# Design review: a nanobody against a Bacteroides diguanylate cyclase

The target was a diguanylate cyclase from Bacteroides, represented by a sequence that may cover only one domain. The binding site lay mainly on helices and an intervening loop, where aromatic side chains sat among acidic ones.

Target sequence: MYRDLFMTEDEELKARIEAAKKDLSFFSLYWDDIQNTDWISNEELEEGINDCLDDLNDAQDKLNENGSPP

Starting nanobody (VHH): QVQLQESGGGLVQAGDSLRLSCTTSGSLSSFFFVGWFRQAPGEEREFGASINDGGGTLYADSVKGRFTISRDNAKNTVYLQMNSLKAEDTAVYYCAALSRRRGGFGLGYDYWGQGTQVTVSS

Co-folded model of the target and the binder:
């Protein structure tokens, strides 16, 4: 199968970093509202933040191994 | 294969009310979050409102007090009641849904509708 469009591993890793940053920005922006509503529990918020940080760290580590600048 | 279908968009005047609907092809109760996002021309997609499977809600500051999200599991439908509409509410409105999984993102919704246009004229 011929493919004209191919995203490199580095481009995929950068996209994962940007997605995680957007989620962290959302949690930061709505931090007080989340604390005052029943939308998610504090445990669920902590899990969401940790998942974002794990994705950031994992993707950045792989970019560093590939020699790509941040 | 989940499909989300928005409906209820249209052209209205400032001060009017409008109700959007988002109907899911599967059981609505299988989603942890269903939310509404909006995108005006030349802008990034913006969070509007979200409702969890227990009925808990979260709203953007720009719509608090004017918009109400609700769900009807029997009809597999989530609603966005929009009151006191302003020209600034003009946007394409997208329904989005997230099935909770271990390791999921809070904003990383898995499924998106095609959008419905809301235009508010002065």
């Amino acid at each position: 199968m011929y493919r004209d469009l191919f995203m490199t591993e580095d481009e995929e890793l950068k996209a994962r970093i940007e997605a995680a940053k957007k989620d962290l920005s959302f949690f930061s922006l709505y931090w007080d509202d989340i604390q005052n509503t029943d939308w998610i529990s504090n445990e669920e918020l902590e899990e969401g933040i940790n998942d974002c940080l794990d994705d950031l760290n994992d993707a950045q580590d792989k970019l560093n191994e590939n020699g790509s600048p941040p | 294969q989940v499909q989300l279908q928005e409906s209820g968009g249209g052209l209205v005047q400032a001060g009017d009310s409008l109700r959007l609907s988002c109907t899911t092809s599967g059981s609505l109760s299988s989603f942890f979050f269903v939310g509404w996002f909006r995108q005006a021309p030349g802008e990034e997609r913006e969070f509007g409102a979200s409702i969890n499977d227990g009925g808990g809600t979260l709203y953007a500051d720009s719509v608090k007090g004017r918009f109400t999200i609700s769900r009807d599991n029997a009809k597999n439908t989530v609603y966005l009641q929009m009151n006191s509409l302003k020209a600034e509410d003009t946007a394409v409105y997208y329904c989005a849904a997230l099935s909770r999984r271990r390791g999921g993102f809070g904003l990383g919704y898995d499924y998106w509708g095609q959008g419905t246009q809301v235009t508010v004229s002065s």

Numbering runs sequentially along each chain and follows no antibody scheme. All structures and effects described here were predicted computationally, and none was tested by experiment.

At the start, the binder's CDR1 and CDR2 loops gathered around target Trp39 and Ile40, its framework Phe47 lay against target Phe26 and Tyr30, and its CDR3 reached target Asp23, Cys52 and Asp55. Each round mutated the template, meaning the best design up to that point.

## Round 1: glutamate in place of Thr57

Thr57, in CDR2, only grazed target Thr37, Asp38 and Trp39. One would expect the glutamate variant to bind about as tightly as the template, which was kept.

Glu57 stayed at the fringe of target Thr37 and Trp39, while binder Phe105 picked up a contact with target Ile40. The position was probably too peripheral for this mutation to matter.

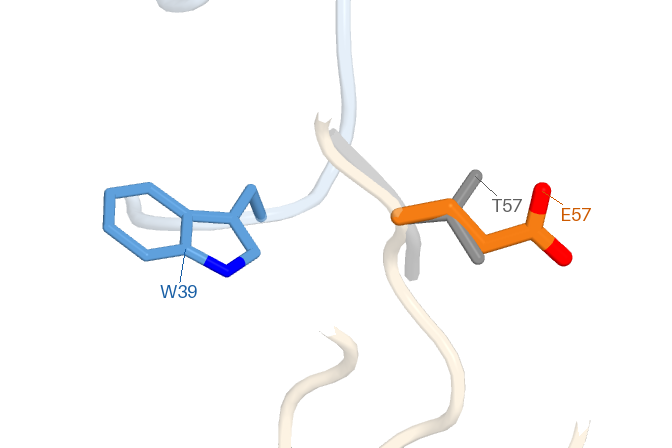
Glutamate in place of Thr57 beside target Trp39, with the old side chain gray, the new one orange and the target blue. Only one of the repeated predictions is pictured each time, with dashes for its possible hydrogen bonds; the discussion ignores those that don't recur across predictions.

## Round 2: arginine in place of Gly108

Gly108, in CDR3, had only a faint contact with target Asp23. The predicted outcome of placing arginine there was a gain in binding, and the variant became the template.

Arg108 packed against target Ala19 and Asp23 and formed salt bridges with target Asp23 and Asp55. Elsewhere, binder Glu44 paired with target Lys22, and binder Phe105 met target Ile40. The long, positive side chain likely helped by reaching acidic groups that glycine could not engage.

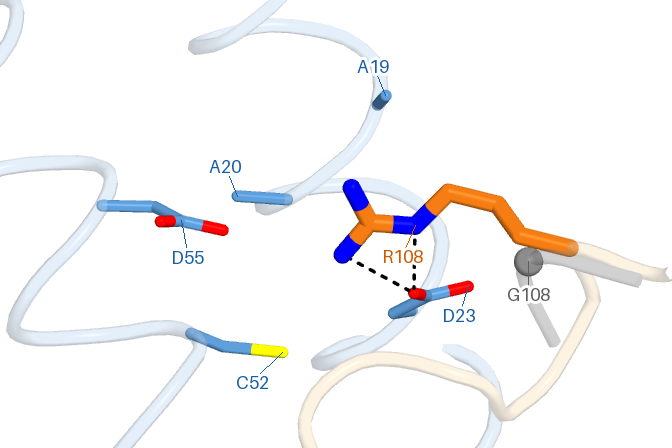
Arginine in place of Gly108, with target Ala19, Ala20, Asp23, Cys52 and Asp55.

## Round 3: arginine in place of Gly103

The backbone of Gly103, in CDR3, was hydrogen-bonded to target Asp51. Set side by side, the arginine variant and the template were predicted to bind about the same, so glycine stayed.

Arg103 rested against target Asp51, but lost the backbone bond and formed no salt bridge. One modest interaction seems to have replaced another; nearby acidic residues did not guarantee a benefit from positive charge.

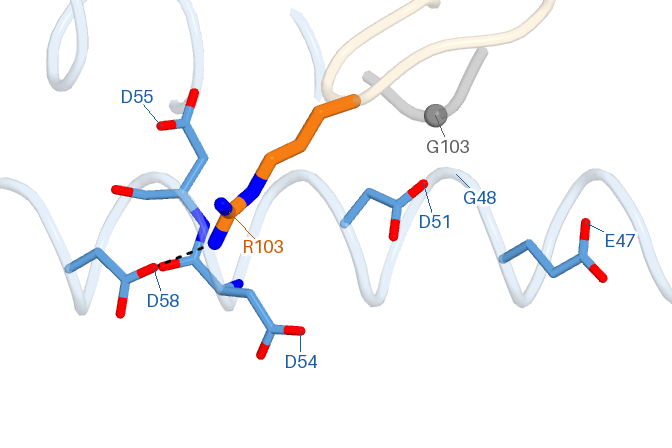
Arginine in place of Gly103, with target Glu47, Gly48, Asp51, Asp54, Asp55 and Asp58.

## Round 4: tyrosine in place of Phe33, proline in place of Tyr59

Phe33, in CDR1, lay against target Trp39 and Ile40, while Tyr59, in CDR2, brushed target Tyr30 and Asp33. One would expect this double variant to hold the target about as tightly as the template did. Neither mutation was carried forward.

Tyr33 stayed against target Trp39 and hydrogen-bonded to its backbone and to target Glu44, whereas Pro59 hardly reached target Tyr30. Binder Asp61 gained a backbone hydrogen bond with target Tyr30, and binder Arg102 a salt bridge with target Glu47, but binder Leu58 lost target Asp33. The new polar bonds may only have repaid the cost of removing those groups from water.

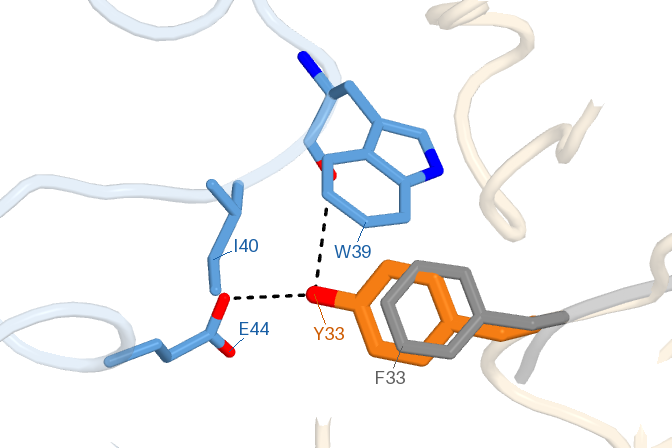
Tyrosine in place of Phe33, with target Trp39, Ile40 and Glu44.

## Round 5: leucine in place of Phe33

The template still held Phe33 against target Trp39 and Ile40. The computed outcome of the leucine mutation was stronger binding, and it was carried forward.

Leu33 packed against target Trp39 alone, while neighboring binder Phe32 regained its original contact with target Ile40. A smaller hydrophobic side chain may have let CDR1 settle more comfortably onto the target loop.

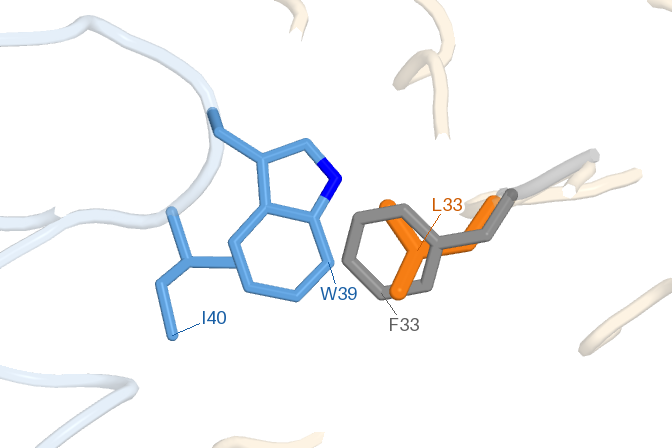
Leucine in place of Phe33, with target Trp39 and Ile40.

## Round 6: glycine in place of Leu33

Leu33 leaned on target Trp39. Against the template, the glycine variant was predicted to bind far more weakly, and leucine stayed.

Gly33 made no lasting contact with the target. Removing the side chain probably left a gap beside the tryptophan ring and may also have loosened CDR1.

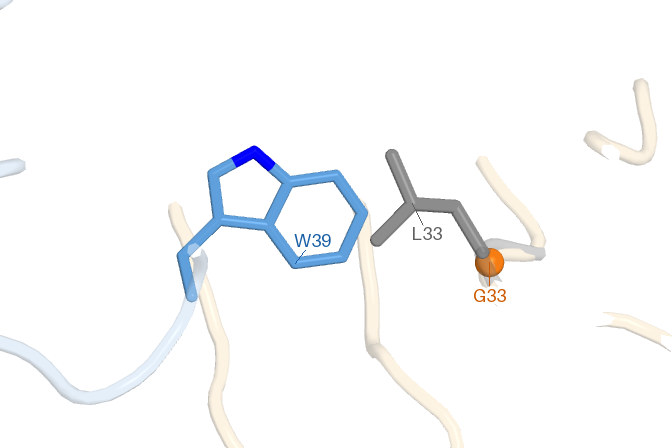
Glycine in place of Leu33, with target Trp39.

## Round 7: tryptophan in place of Leu33

The same leucine, in contact with target Trp39, was next changed to tryptophan. One would expect this variant to bind much more weakly than the template, which was retained.

Trp33 still met target Trp39, but binder Ser50 lost its hydrogen bond and packing with that residue, and binder Asn52 lost its bond to the backbone of target Asp38. The large ring apparently crowded CDR2 out of position. Taken together, the variants at position 33 suggested a space best filled by a medium-sized side chain.

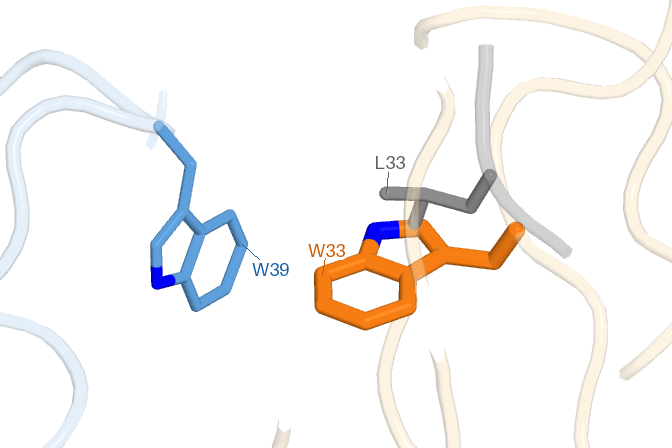
Tryptophan in place of Leu33, with target Trp39.

## Round 8: aspartate in place of both Gly56 and Gly103

Gly56, in CDR2, skimmed target Asp38 and Trp39, and Gly103 in this template only lightly touched target Glu47, Gly48 and Asp51. The modelled outcome was a large loss of binding, so both glycines were kept.

Asp56 pressed against the like-charged target Asp38, and Asp103 found no stable partner. Binder Leu107 lost its packing with target Lys22, as did binder Arg108 with target Ala19 and Asp23. Repulsion from the acidic surface was the likely cause, although the mutations' separate effects could not be distinguished.

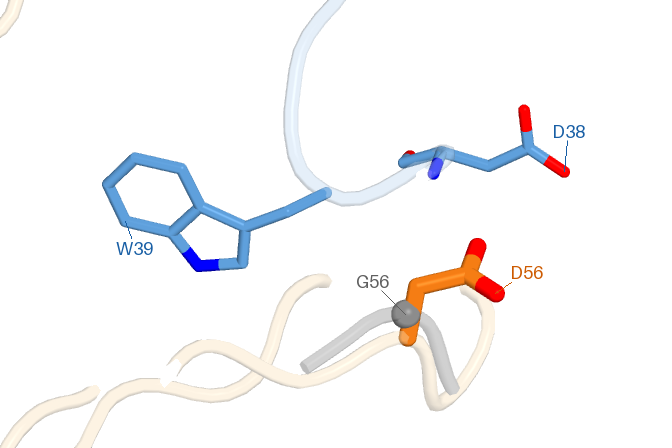
Aspartate in place of Gly56, with target Asp38 and Trp39.

## Round 9: arginine in place of Asn52

Asn52, in CDR2, hydrogen-bonded to the backbone of target Asp38 and Trp39 and lay against the latter. The arginine variant and the template came out about level in predicted binding, and asparagine stayed.

Arg52 preserved the interactions with target Trp39 and traded the bond to target Asp38 for a salt bridge with target Glu44. Binder Phe32 lost its contact with target Ile40. The gains and losses plausibly cancelled.

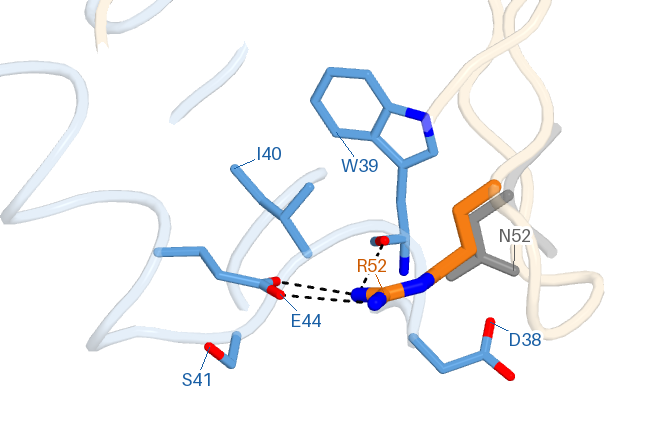
Arginine in place of Asn52, with target Asp38, Trp39, Ile40, Ser41 and Glu44.

## Round 10: tryptophan in place of Asn52

Asn52 again began with its bonds to the backbone of target Asp38 and Trp39. One would expect the tryptophan variant to bind far more weakly than the template, and it was dropped.

Trp52 spread over target Trp39, Ile40 and Ser41 without those hydrogen bonds, and binder Ser50 no longer packed against target Trp39. Since the long arginine had been tolerated, the trouble was probably a rigid ring that failed to bond to the loop backbone, more than size alone.

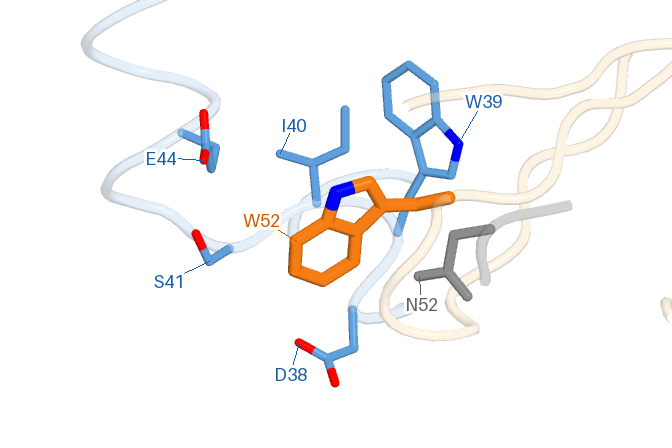
Tryptophan in place of Asn52, with target Asp38, Trp39, Ile40, Ser41 and Glu44.

## Round 11: threonine in place of Ser50, proline in place of Ile51

In CDR2, Ser50 packed against target Trp39 and hydrogen-bonded to it, while Ile51 scarcely touched it. The predicted outcome of the pair was a steep loss of binding, leaving the template unchanged.

Thr50 only grazed target Trp39, and Pro51 had no persistent contact. Binder Asn52 lost its bond to target Asp38 and its packing with target Trp39, though a backbone hydrogen bond appeared between binder Gly56 and target Thr37. Proline may have distorted the strand, or threonine's extra methyl may have fitted poorly; neither was tried alone.

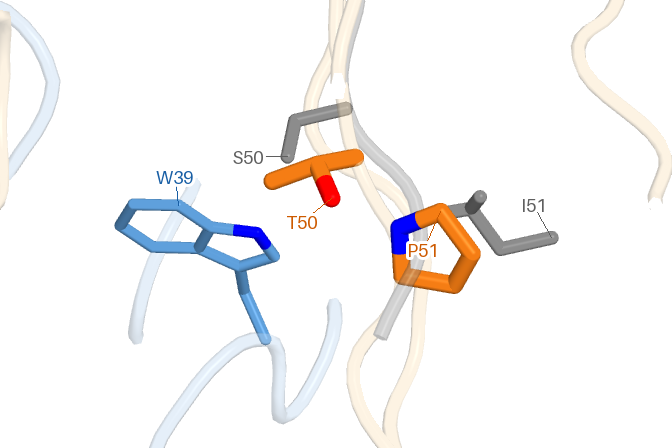
Threonine in place of Ser50 and proline in place of Ile51, with target Trp39.

## Round 12: phenylalanine in place of Leu58, leucine in place of Gly104

Leu58, in CDR2, sat among target Phe26, Tyr30, Asp33, Ile34 and Trp39, while Gly104, in CDR3, brushed target Asp23 and Gly48. Against the template, this variant was predicted to bind more tightly, and both mutations were carried forward.

Phe58 kept leucine's partners and also reached target Thr37, and Leu104 lay against target Asp51 and Asp55. Binder Phe47 lost target Tyr30, and binder Lys64 lost its salt bridge with target Asp33. Fuller occupation of the aromatic pocket, added CDR3 packing, or both could explain the gain.

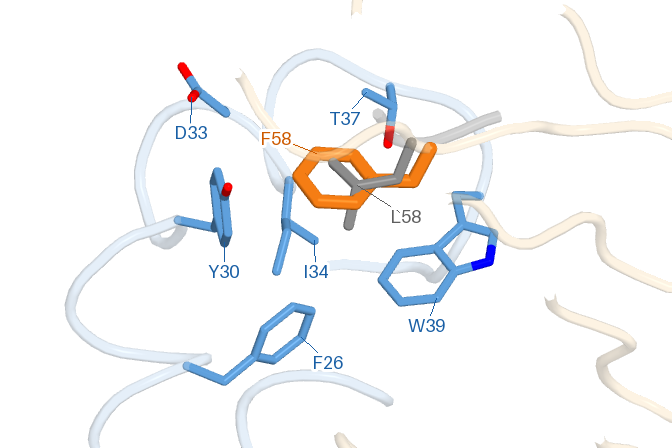
Phenylalanine in place of Leu58, with target Phe26, Tyr30, Asp33, Ile34, Thr37 and Trp39.

## Round 13: arginine in place of Tyr109

Tyr109, in CDR3, made only glancing contact with target Trp39. One would expect the arginine variant to bind much more weakly than the template, so tyrosine stayed.

The variant could not be placed reliably on the target. Tyrosine's slight contact did not explain so large an effect; its ring may have supported the shape of CDR3.

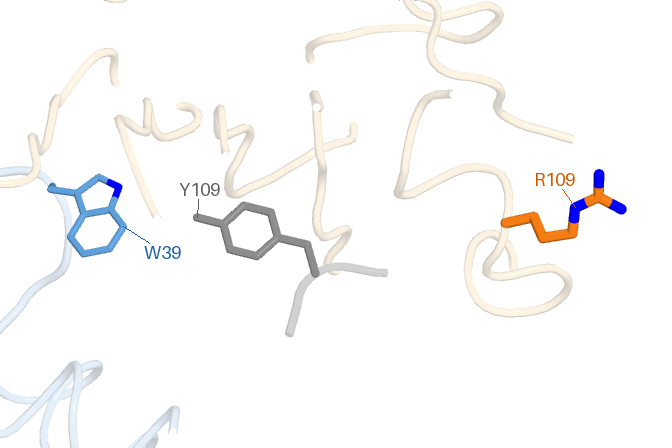
Arginine in place of Tyr109 near target Trp39, with the variant laid onto the template's pose.

## Round 14: lysine in place of Arg108

Arg108 lay against target Ala19 and Asp23 and was salt-bridged to target Asp23 and Asp55. The computed outcome of the lysine mutation was a loss of binding, and arginine was retained.

Lys108 only skimmed those partners, and binder Leu104 lost its packing with target Asp51 and Asp55. Positive charge alone seemed insufficient. Arginine's broad guanidinium group could probably span the aspartates in a way that lysine's amine could not.

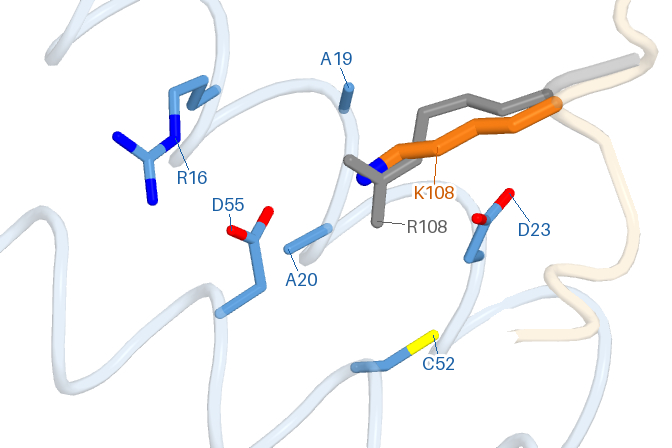
Lysine in place of Arg108, with target Arg16, Ala19, Ala20, Asp23, Cys52 and Asp55.

## Round 15: lysine in place of Phe58

Phe58 was surrounded by target Phe26, Tyr30, Asp33, Ile34, Thr37 and Trp39. Beside the template, the lysine variant was predicted to bind far more weakly, and it was discarded.

No dependable binding arrangement emerged, so its contacts were unknown. Losing the ring and introducing a charge into a largely hydrophobic pocket was a plausible cause.

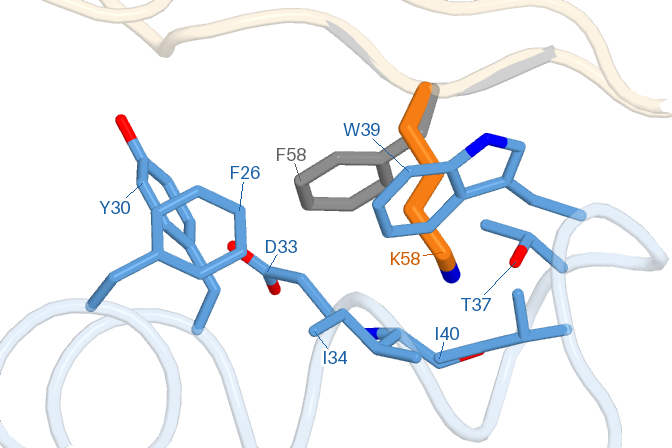
Lysine in place of Phe58, laid onto the template's pose, with target Phe26, Tyr30, Asp33, Ile34, Thr37, Trp39 and Ile40.

## Round 16: tryptophan in place of Ser50, valine in place of Phe58

Ser50 touched and hydrogen-bonded to target Trp39, and Phe58 filled the adjoining pocket. One would expect the double variant to bind far less tightly than the template, which was kept.

The binder shifted on the target. Trp50 met target Ile34 and Trp39 without the hydrogen bond, and Val58 reached only target Tyr30, Asp33 and Ile34. Binder Phe32 moved from target Ile40 and Glu44 onto target Trp39, and binder Asn52 lost its bond to target Asp38, although binder Phe47 and Lys64 recovered their earlier partners. Excess bulk at position 50, an underfilled pocket at 58, or both may have been responsible.

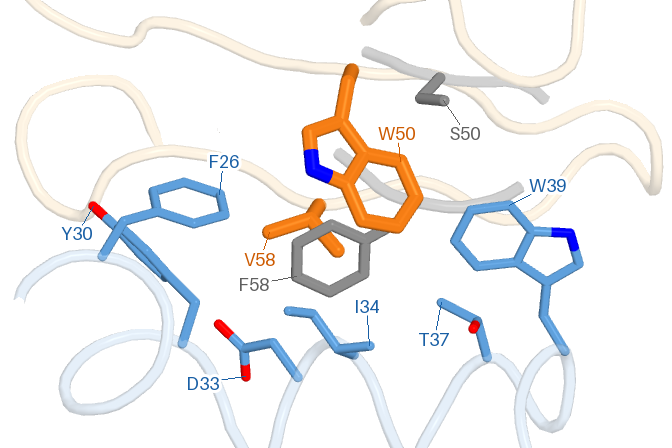
Valine in place of Phe58 and tryptophan in place of Ser50, with target Phe26, Tyr30, Asp33, Ile34, Thr37 and Trp39.

## Round 17: lysine in place of Tyr109

Tyr109 still lay just within reach of target Trp39. The predicted outcome of placing lysine there was a large loss of binding, and the template stood.

As with arginine, the variant's position on the target was uncertain, and contacts offered no explanation. Both results were consistent with a structural role for tyrosine, or with poor tolerance of positive charge there.

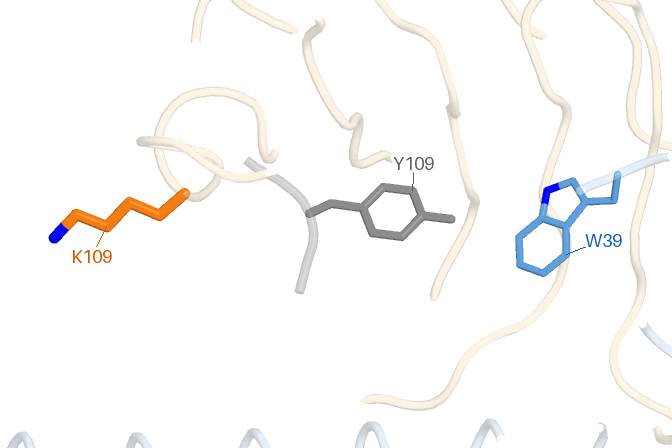
Lysine in place of Tyr109 near target Trp39, with the variant laid onto the template's pose.

## The resulting design

The best design was the template established in round 12, with leucine in place of Phe33, phenylalanine in place of Leu58, leucine in place of Gly104 and arginine in place of Gly108. It was predicted to bind far better than the starting nanobody, and its interface was modelled with confidence.

Final sequence: QVQLQESGGGLVQAGDSLRLSCTTSGSLSSFFLVGWFRQAPGEEREFGASINDGGGTFYADSVKGRFTISRDNAKNTVYLQMNSLKAEDTAVYYCAALSRRRGLFGLRYDYWGQGTQVTVSS

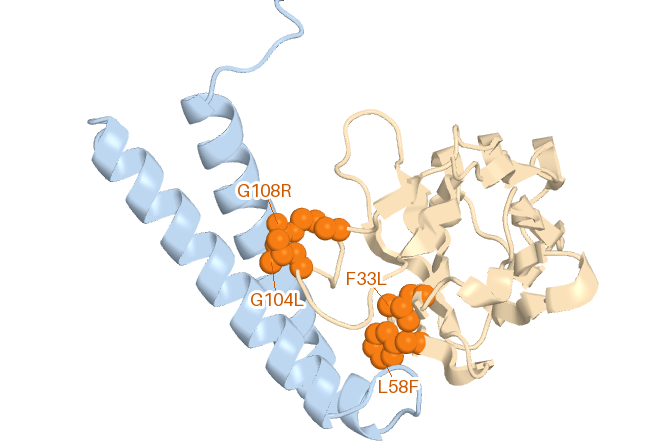
The whole final complex, with the target pale blue, the binder pale orange and the side chains that differ from the start as orange spheres.

## What this target wants from a binder

The predictions favored a close fit around target Trp39: a medium-sized hydrophobic leucine at binder position 33, a small hydrogen-bonding serine at 50, and a side chain at 52 able to bond to the target's loop backbone, as asparagine and arginine did. Binder Phe32 covered target Ile40 alongside them. The pocket lined by target Phe26, Tyr30 and Ile34 suited a sizeable hydrophobic residue at binder position 58, though phenylalanine's advantage was seen only together with binder Leu104.

On the acidic helices, the predictions favored precisely placed positive charge, most clearly binder Arg108 between target Asp23 and Asp55. Binder Arg101 and Arg102 paired with target Glu44 and Asp51 in the final model, while binder Leu104, Phe105 and Leu107 supplied packing, but none of these was examined alone.

The predictions argued against glycine or tryptophan at binder position 33, tryptophan at 52, and lysine at 58 or 108. They also disfavored the paired aspartates at 56 and 103 and both double mutations that replaced Ser50. Binder Tyr109 was best left in place, however little of the target it touched.